# A minibinder against a Nocardia malonyltransferase

The starting design was a 68-residue minibinder, modelled with one of its strands paired to a strand of its target, the [acyl-carrier-protein] S-malonyltransferase of Nocardia.

Target sequence, possibly a single domain of the enzyme: MPDVLVGHSLGEIAALVAGGAFTVGEGAEIVYARSQSLRMAADTGEMFAARCEAQRARALGDLMECDSLVVAVESGSHQTVLSGPLETLSRVETIVREAGLSGSRISSPYPFHSPLLASVAEDFRQRLETNTNLSQRPLRRAVYSPILGRLYNDDDEVAELLASDLVLPVRFRAALRHLHGT

Starting binder sequence: GRRFNLPGVVEYPDGTIEFPADAVDDDDLDLTQFPDFVVIYDREKGTFRLVPVDDASDEAKVIAVADQ

The two are predicted to dock like this:
């Protein structure tokens, strides 16, 4: 049986290259475009990894009453990533510490998978759509999207999906559970 | 040190990490220590292999993942 690839963050671009949708050179252009678009969002927010279940992290986030603070990544049964404004995450860190929970800031300086990156995602989409060097090809290896909750298919507009990745939640644990269960 | 405190984990010299697929619900499986990565599912072996994509903005790092 062929292997299945599941990419996370920049790993999604790498998985699509490995799967044959893009050449290595095209993948590098996509990574570069993403990096350029992210410059718009410097200092707008970060991410915080909490060692708790996603539902508990969501409840803690709801207490902040901040629409920009979201559960960004469900990484494991007790590993949940929150994304949002710096000041709101500082309050979350305090509550997590006082509750006796473990957590840490993620070193990446952007609020990935949150609505704070909406303008970044639009800029990235435009950069990809206007790049005449990019030519999406049928996949030669199966690639599963933890955002879409399914395999990519040849009809997907992968460049647009990669742009939307910046603002959509990632259900990585569910992706691995699905693959293991099938 | 070891990146995962789980039974059956194998850490390879190239930095990739293999773990049994049935560990997916283990409380100690912590993927947040890797900001960018690809996981490869081997159904016949019943394993996941994690390939970190550190400094993936570098073209050479994209090539390294593609070779897995």
């Amino acid at each position: 049986m062929p292997d299945v690839l599941v990419g996370h963050s920049l790993g999604e671009i790498a998985a699509l290259v490995a799967g044959g949708a893009f050449t290595v050179g095209e993948g590098a252009e996509i990574v570069y475009a993403r990096s350029q678009s992210l410059r718009m969002a410097a200092d707008t927010g970060e991410m915080f990894a909490a060692r708790c279940e996603a539902q508990r992290a969501r409840a803690l986030g709801d207490l902040m009453e901040c629409d920009s603070l979201v559960v960004a990544v469900e990484s494991g049964s007790h590993q949940t990533v929150l994304s949002g404004p710096l000041e709101t995450l500082s309050r979350v860190e305090t509550i997590v510490r006082e509750a006796g929970l473990s957590g840490s800031r993620i070193s990446s300086p952007y609020p990935f998978h949150s609505p704070l990156l909406a303008s970044v995602a639009e800029d990235f989409r435009q950069r990809l759509e206007t790049n005449t060097n990019l030519s999406q090809r049928p996949l030669r290896r199966a690639v599963y999207s933890p955002i879409l909750g399914r395999l990519y298919n040849d009809d997907d507009e992968v460049a647009e999906l990669l742009a939307s990745d910046l603002v959509l939640p990632v259900r990585f644990r569910a992706a691995l559970r699905h693959l293991h269960g099938t | 040190g070891r990146r995962f405190n789980l039974p059956g984990v194998v850490e390879y010299p190239d930095g990739t990490i293999e773990f049994p697929a049935d560990a997916v619900d283990d409380d100690d499986l912590d993927l947040t220590q890797f900001p960018d990565f690809v996981v490869i599912y081997d159904r016949e072996k019943g394993t996941f292999r994690l390939v970190p994509v550190d400094d993936a903005s570098d073209e050479a790092k994209v090539i390294a993942v593609a070779d897995q």

Binder residues Phe37, Val39 and Tyr41 formed backbone hydrogen bonds with target His8, Val6 and Val4. An acidic binder loop preceding this strand reached target Arg51, Arg173 and Arg177, while the binder's helix rested against target Ala14, Val17 and Val24. All structures and binding changes described here were computed, not measured in a laboratory.

## The acidic loop and the paired strand

The predicted effect of the first candidate, V24L with L31Q, was highly detrimental. Binder Leu24 kept the valine's contacts with target Leu176 and Arg177, and Gln31 still met target Phe172 while also reaching Ser75. An amide probably suited that aromatic surface less well than leucine had, although either mutation could have been responsible.

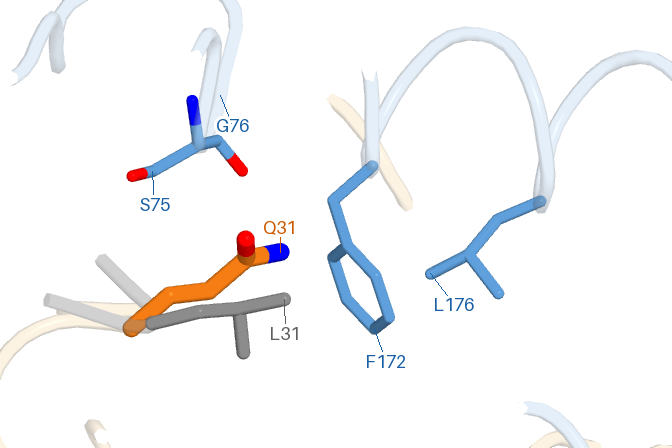
L31Q is shown with the old side chain in gray, the new one in orange, and target Ser75, Phe172 and Leu176 in blue. Each close-up shows one of several predicted models, with close polar atoms joined by dashes; some don't hold up in repeat predictions, and the text doesn't count them.

V38E with R43Y made predicted binding far weaker. Binder Val38 had nestled among target Leu5, Gly11 and Ala15, and binder Arg43 had touched target Met1 and hydrogen-bonded to the backbone of Thr182. The candidate could not be placed reliably, so its contacts were unknown, but a charge in the valine's nonpolar site was a plausible cause.

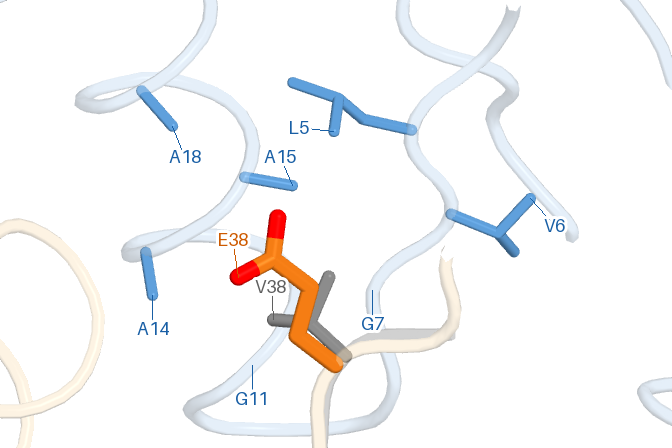
V38E is shown with target Leu5, Gly11, Ala14 and Ala15.

The D30Q and I40N variant, set against the running best, was a much weaker binder in the model. Binder Gln30 stayed on target Gln79 and reached Arg51. Binder Asn40 remained beside target Asp3 and Leu5, adding a hydrogen bond to the former. That bond may have been poor compensation for losing a hydrophobic side chain and a negative charge.

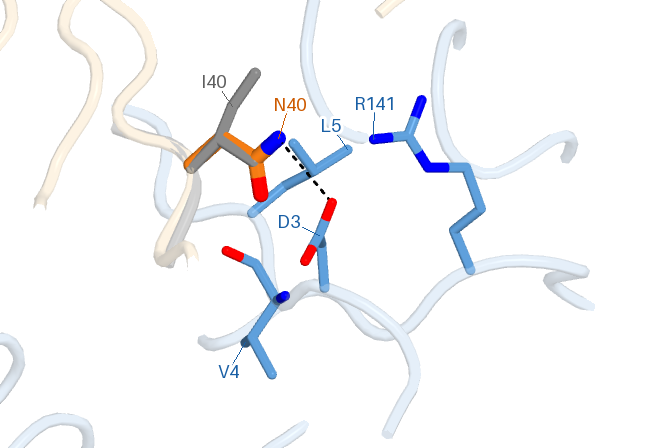
I40N is shown beside target Asp3, Val4 and Leu5.

When D30E and L31Y were introduced into the running best, computed binding was greatly weakened. Binder residue 30 traded its contact with target Gln79 for a salt bridge to Arg51, while Tyr31 lay against target Ser75 and Leu176 instead of Phe172. The larger ring apparently could not take the leucine's place.

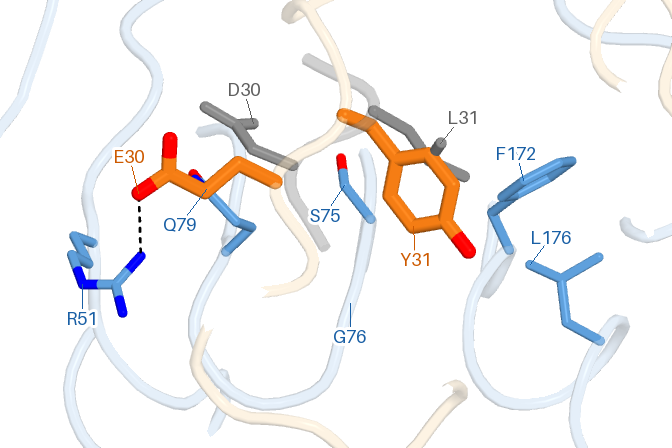
L31Y and D30E are shown with target Arg51, Ser75, Gln79, Phe172 and Leu176.

With L29Q and D42N, predicted binding deteriorated sharply. Binder residue 29 lost a glancing contact with target Gln79, and Asn42 removed a negative charge from beside target Asp3, which would ordinarily help. The contacts did not account for so large a decline.

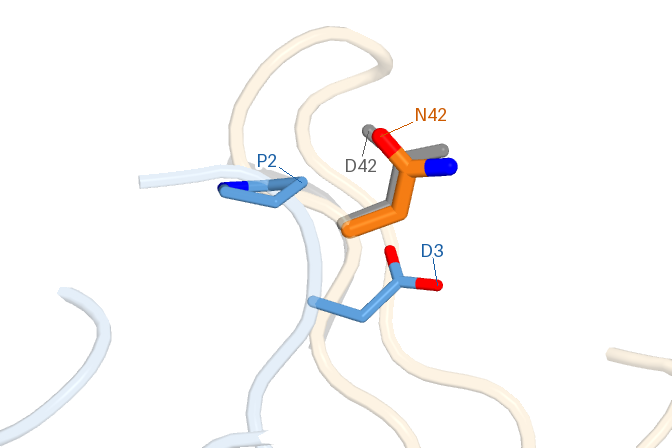
D42N is shown near target Pro2 and Asp3.

The modelled effect of D22K with D30K was detrimental. Binder residue 22 only grazed target His180 in either form. Lys30 kept the contact with target Gln79 but brought a positive charge near target Arg51, which lost its salt bridge to binder Asp28. Repulsion was a likely contributor.

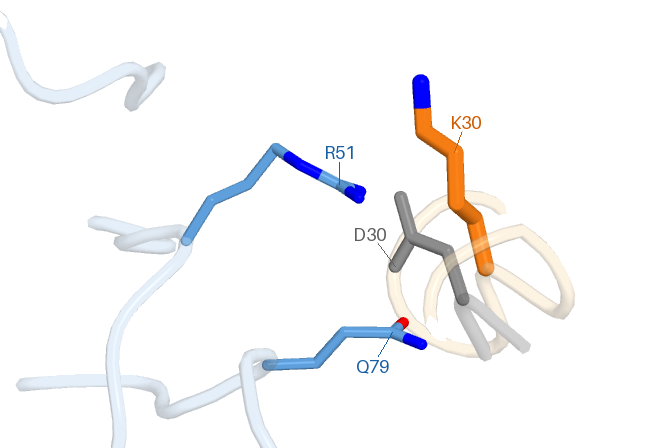
D30K is shown with target Arg51 and Gln79.

D30F with D36E made binding far weaker in the prediction. Binder residue 30 left target Gln79 for Phe172 and Leu176, and other loop contacts rearranged. Binder Glu36 retained the aspartate's hydrogen bond to the backbone of target Leu10 but lost the one to Ser9. Either disturbance could have been costly.

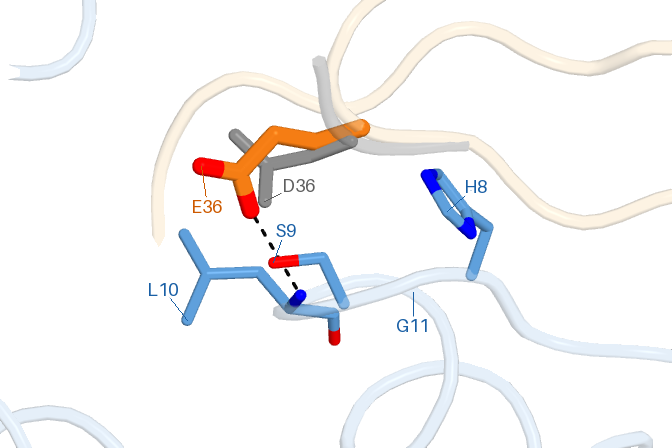
D36E is shown beside target His8, Ser9, Leu10 and Gly11.

The D22S and D36N variant was predicted to bind about as well as the running best, and it was not retained. Binder Ser22 remained at the fringe of target His180, while Asn36 preserved the hydrogen bonds to target Ser9 and Leu10. This suggested that hydrogen-bond geometry mattered more than charge at position 36.

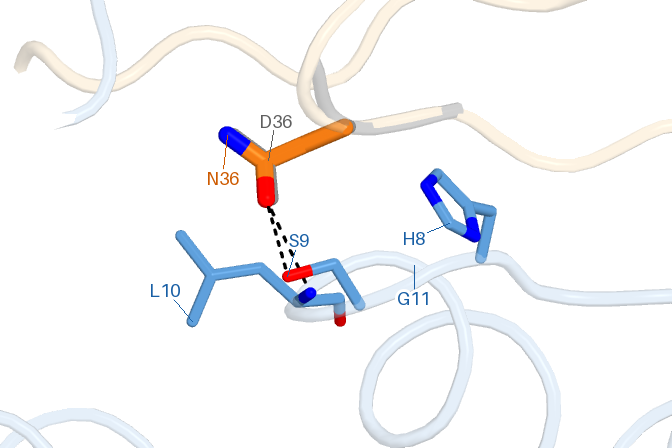
D36N is shown with target His8, Ser9, Leu10 and Gly11.

When D28I and V38N were introduced, predicted binding was severely weakened. Binder residue 28 lost its salt bridge to target Arg51, and Asn38 hydrogen-bonded to the backbone of target Gly11 but gave up the packing against Leu5 and Ala15. Because the previous candidate had lost the same salt bridge without net harm, albeit with a replacement from binder Asp30, the polar residue at position 38 seemed the likelier cause.

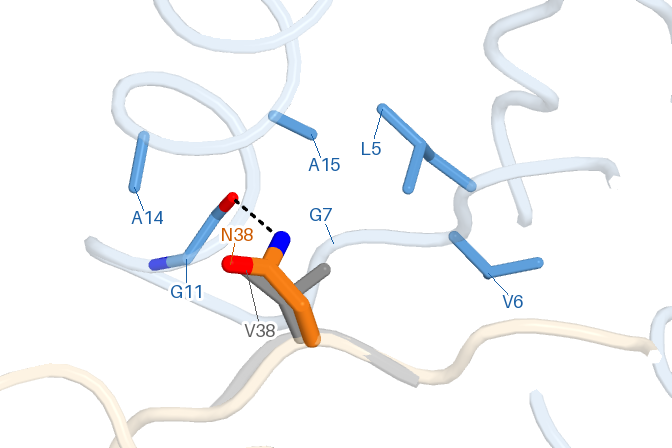
V38N is shown among target Leu5, Gly11, Ala14 and Ala15.

With F37L and Y41E, computed binding held about steady, and the starting design remained the running best. Both positions kept their backbone hydrogen bonds. Binder Leu37 still touched target His8 and Phe172, and Glu41 kept target Leu179 while losing His180. Pairing through the backbone may explain the tolerance for different side chains.

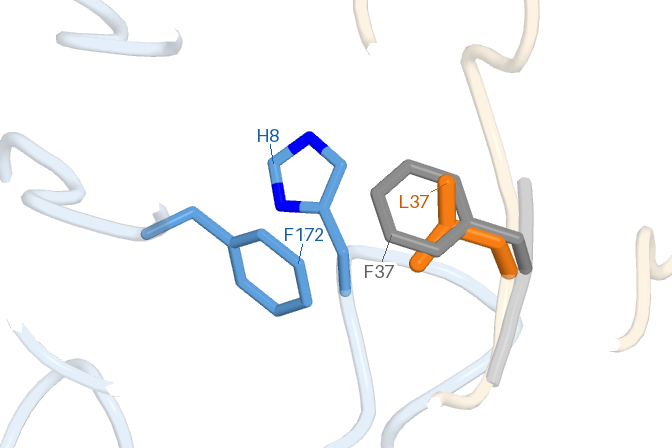
F37L is shown with target His8 and Phe172.

## In and around the loop and strand contacts

The predicted effect of L6V with V9A was favorable, and this candidate became the running best. Neither binder position had a lasting contact with the target before or after, although binder Val62 gained one with target Leu5. The smaller side chains may have let the binder settle differently, but the contacts offered no direct explanation.

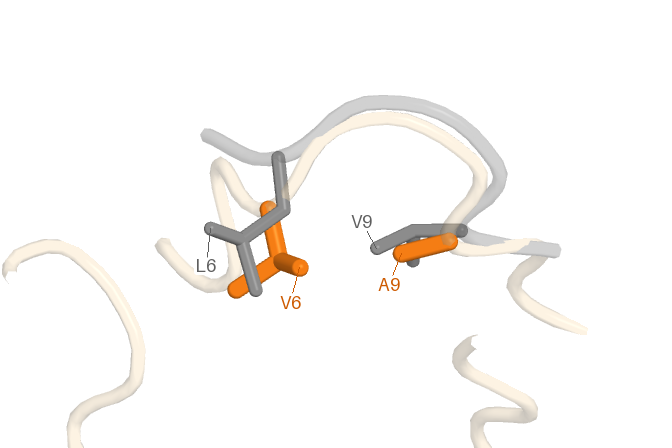
L6V and V9A are shown, with no target residue near enough to be drawn.

D36M with Y41F, added to this new running best, made modelled binding weaker. Binder Met36 lay against target Ser9 and Leu10 without the aspartate's hydrogen bonds. Binder Phe41 kept the strand pairing but lost contact with target His180, along with a hydrogen bond that the tyrosine made to the backbone of target Leu179 in the running best. The earlier tolerance of Y41E pointed tentatively to position 36.

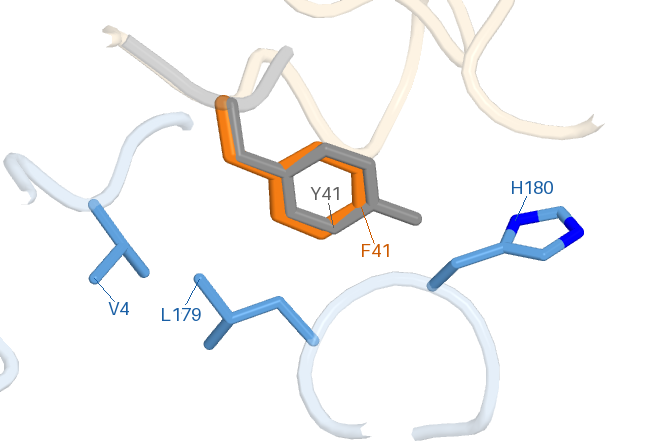
Y41F is shown beside target Val4, Leu179 and His180.

The A21T and D36T variant, set against the running best, was a weaker binder by prediction. Binder Thr21 added a hydrogen bond to target His180, which the alanine had simply touched. Thr36 still contacted target Ser9 and Leu10 but hydrogen-bonded to neither, again suggesting that those bonds mattered.

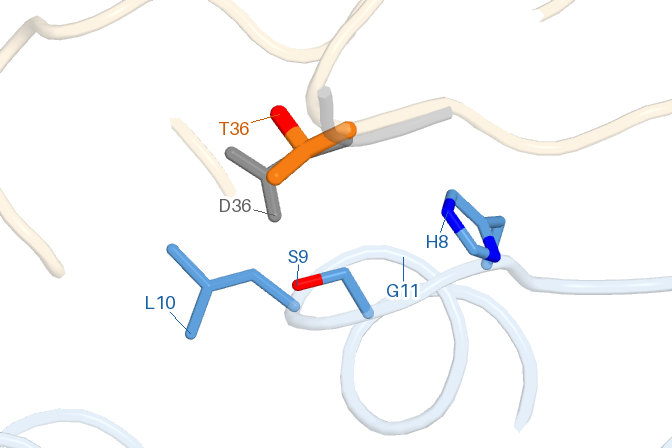
D36T is shown near target His8, Ser9, Leu10 and Gly11.

When D26Y and L31V were introduced, expected binding was greatly weakened. Binder residue 26, formerly just brushing target Ser77, now lay on target Leu176 and Arg177 and made a backbone hydrogen bond to Arg173. The binder shifted, its Val24 lost that same patch, and its Val31 scarcely reached target Phe172. The tyrosine may have displaced useful packing while the shorter valine loosened the loop's hold.

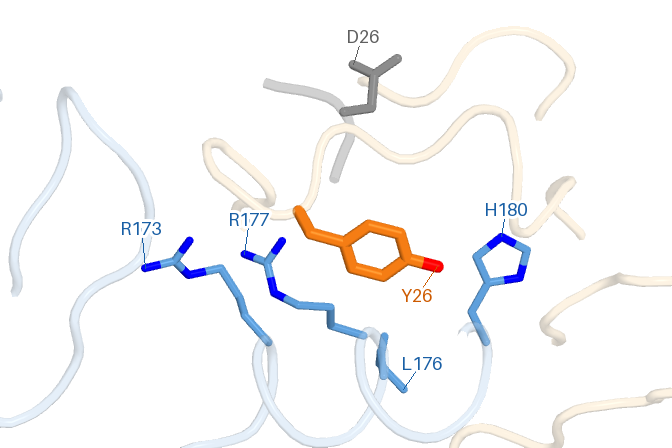
D26Y is shown with target Arg173, Leu176, Arg177 and His180, with the old binder superimposed on the new pose.

## The binder's helix

With E59T and D67G, predicted binding was essentially unchanged, and neither mutation was kept. Binder residue 59 moved from target Val17 and Val24 to Ala14 and Val17, while Gly67 gave up a salt bridge to target Arg141. Either that bridge contributed little or new packing, including binder Val53 against target Ala14, offset its loss.

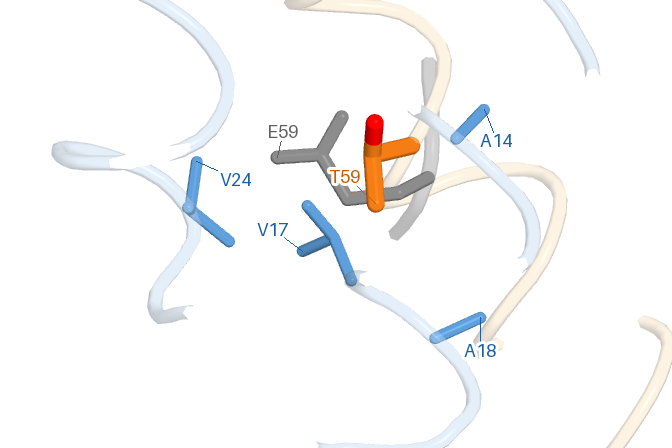
E59T is shown with target Ala14, Val17, Ala18 and Val24.

The computed effect of E59L with A60E was favorable, and both mutations were carried forward. Binder Leu59 sat against target Ala14 and Gly27 instead of Val17 and Val24, and Glu60 reached target Val24, where the alanine had made no consistent contact. Binder Val53 also gained packing against target Leu10 and Ala14. Leucine plausibly suited this nonpolar face better than glutamate, though neither mutation was tested alone.

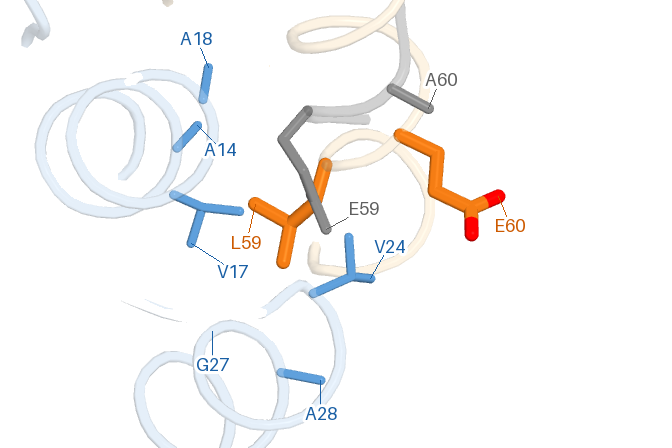
E59L and A60E are shown with target Ala14, Val17, Val24 and Gly27.

## The interface as a whole

The best design overall carried L6V, V9A, E59L and A60E. It was predicted to bind far better than the starting design, and its interface was modelled with confidence.

Final binder sequence: GRRFNVPGAVEYPDGTIEFPADAVDDDDLDLTQFPDFVVIYDREKGTFRLVPVDDASDLEKVIAVADQ

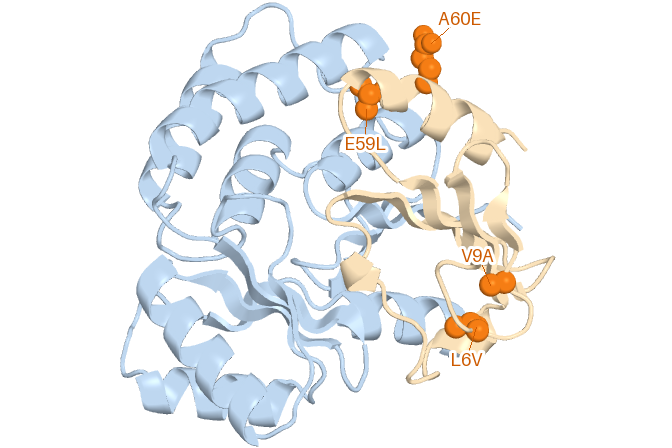
The whole final complex is shown with the target in pale blue, the binder in pale orange and the side chains that differ from the start as orange spheres.

Because mutations always came in pairs, the preferences of single positions remained inferences. The predictions favored a binder strand paired through residues 37, 39 and 41 with target His8, Val6 and Val4, with some freedom of side chain at 37 and 41. They favored nonpolar valine at binder position 38, and aspartate or asparagine at 36 to hydrogen-bond with target Ser9 and Leu10.

In the binder's loop, they favored keeping Leu31 against target Phe172, Val24 against target Leu176 and Arg177, Asp30 beside target Gln79, and acidic residues facing the target's arginines. In the helix, they favored Leu59 against the target's small nonpolar residues, together with Glu60. Away from the interface, they favored the smaller Val6 and Ala9 in the binder.

The changes to avoid, by these predictions, were polar residues at binder position 38 and possibly 40, a polar, larger or smaller replacement for Leu31, positive charge near target Arg51, and a bulky ring at binder position 26. A new hydrogen bond or salt bridge did not rescue candidates that also gave up a well-fitted hydrophobic side chain.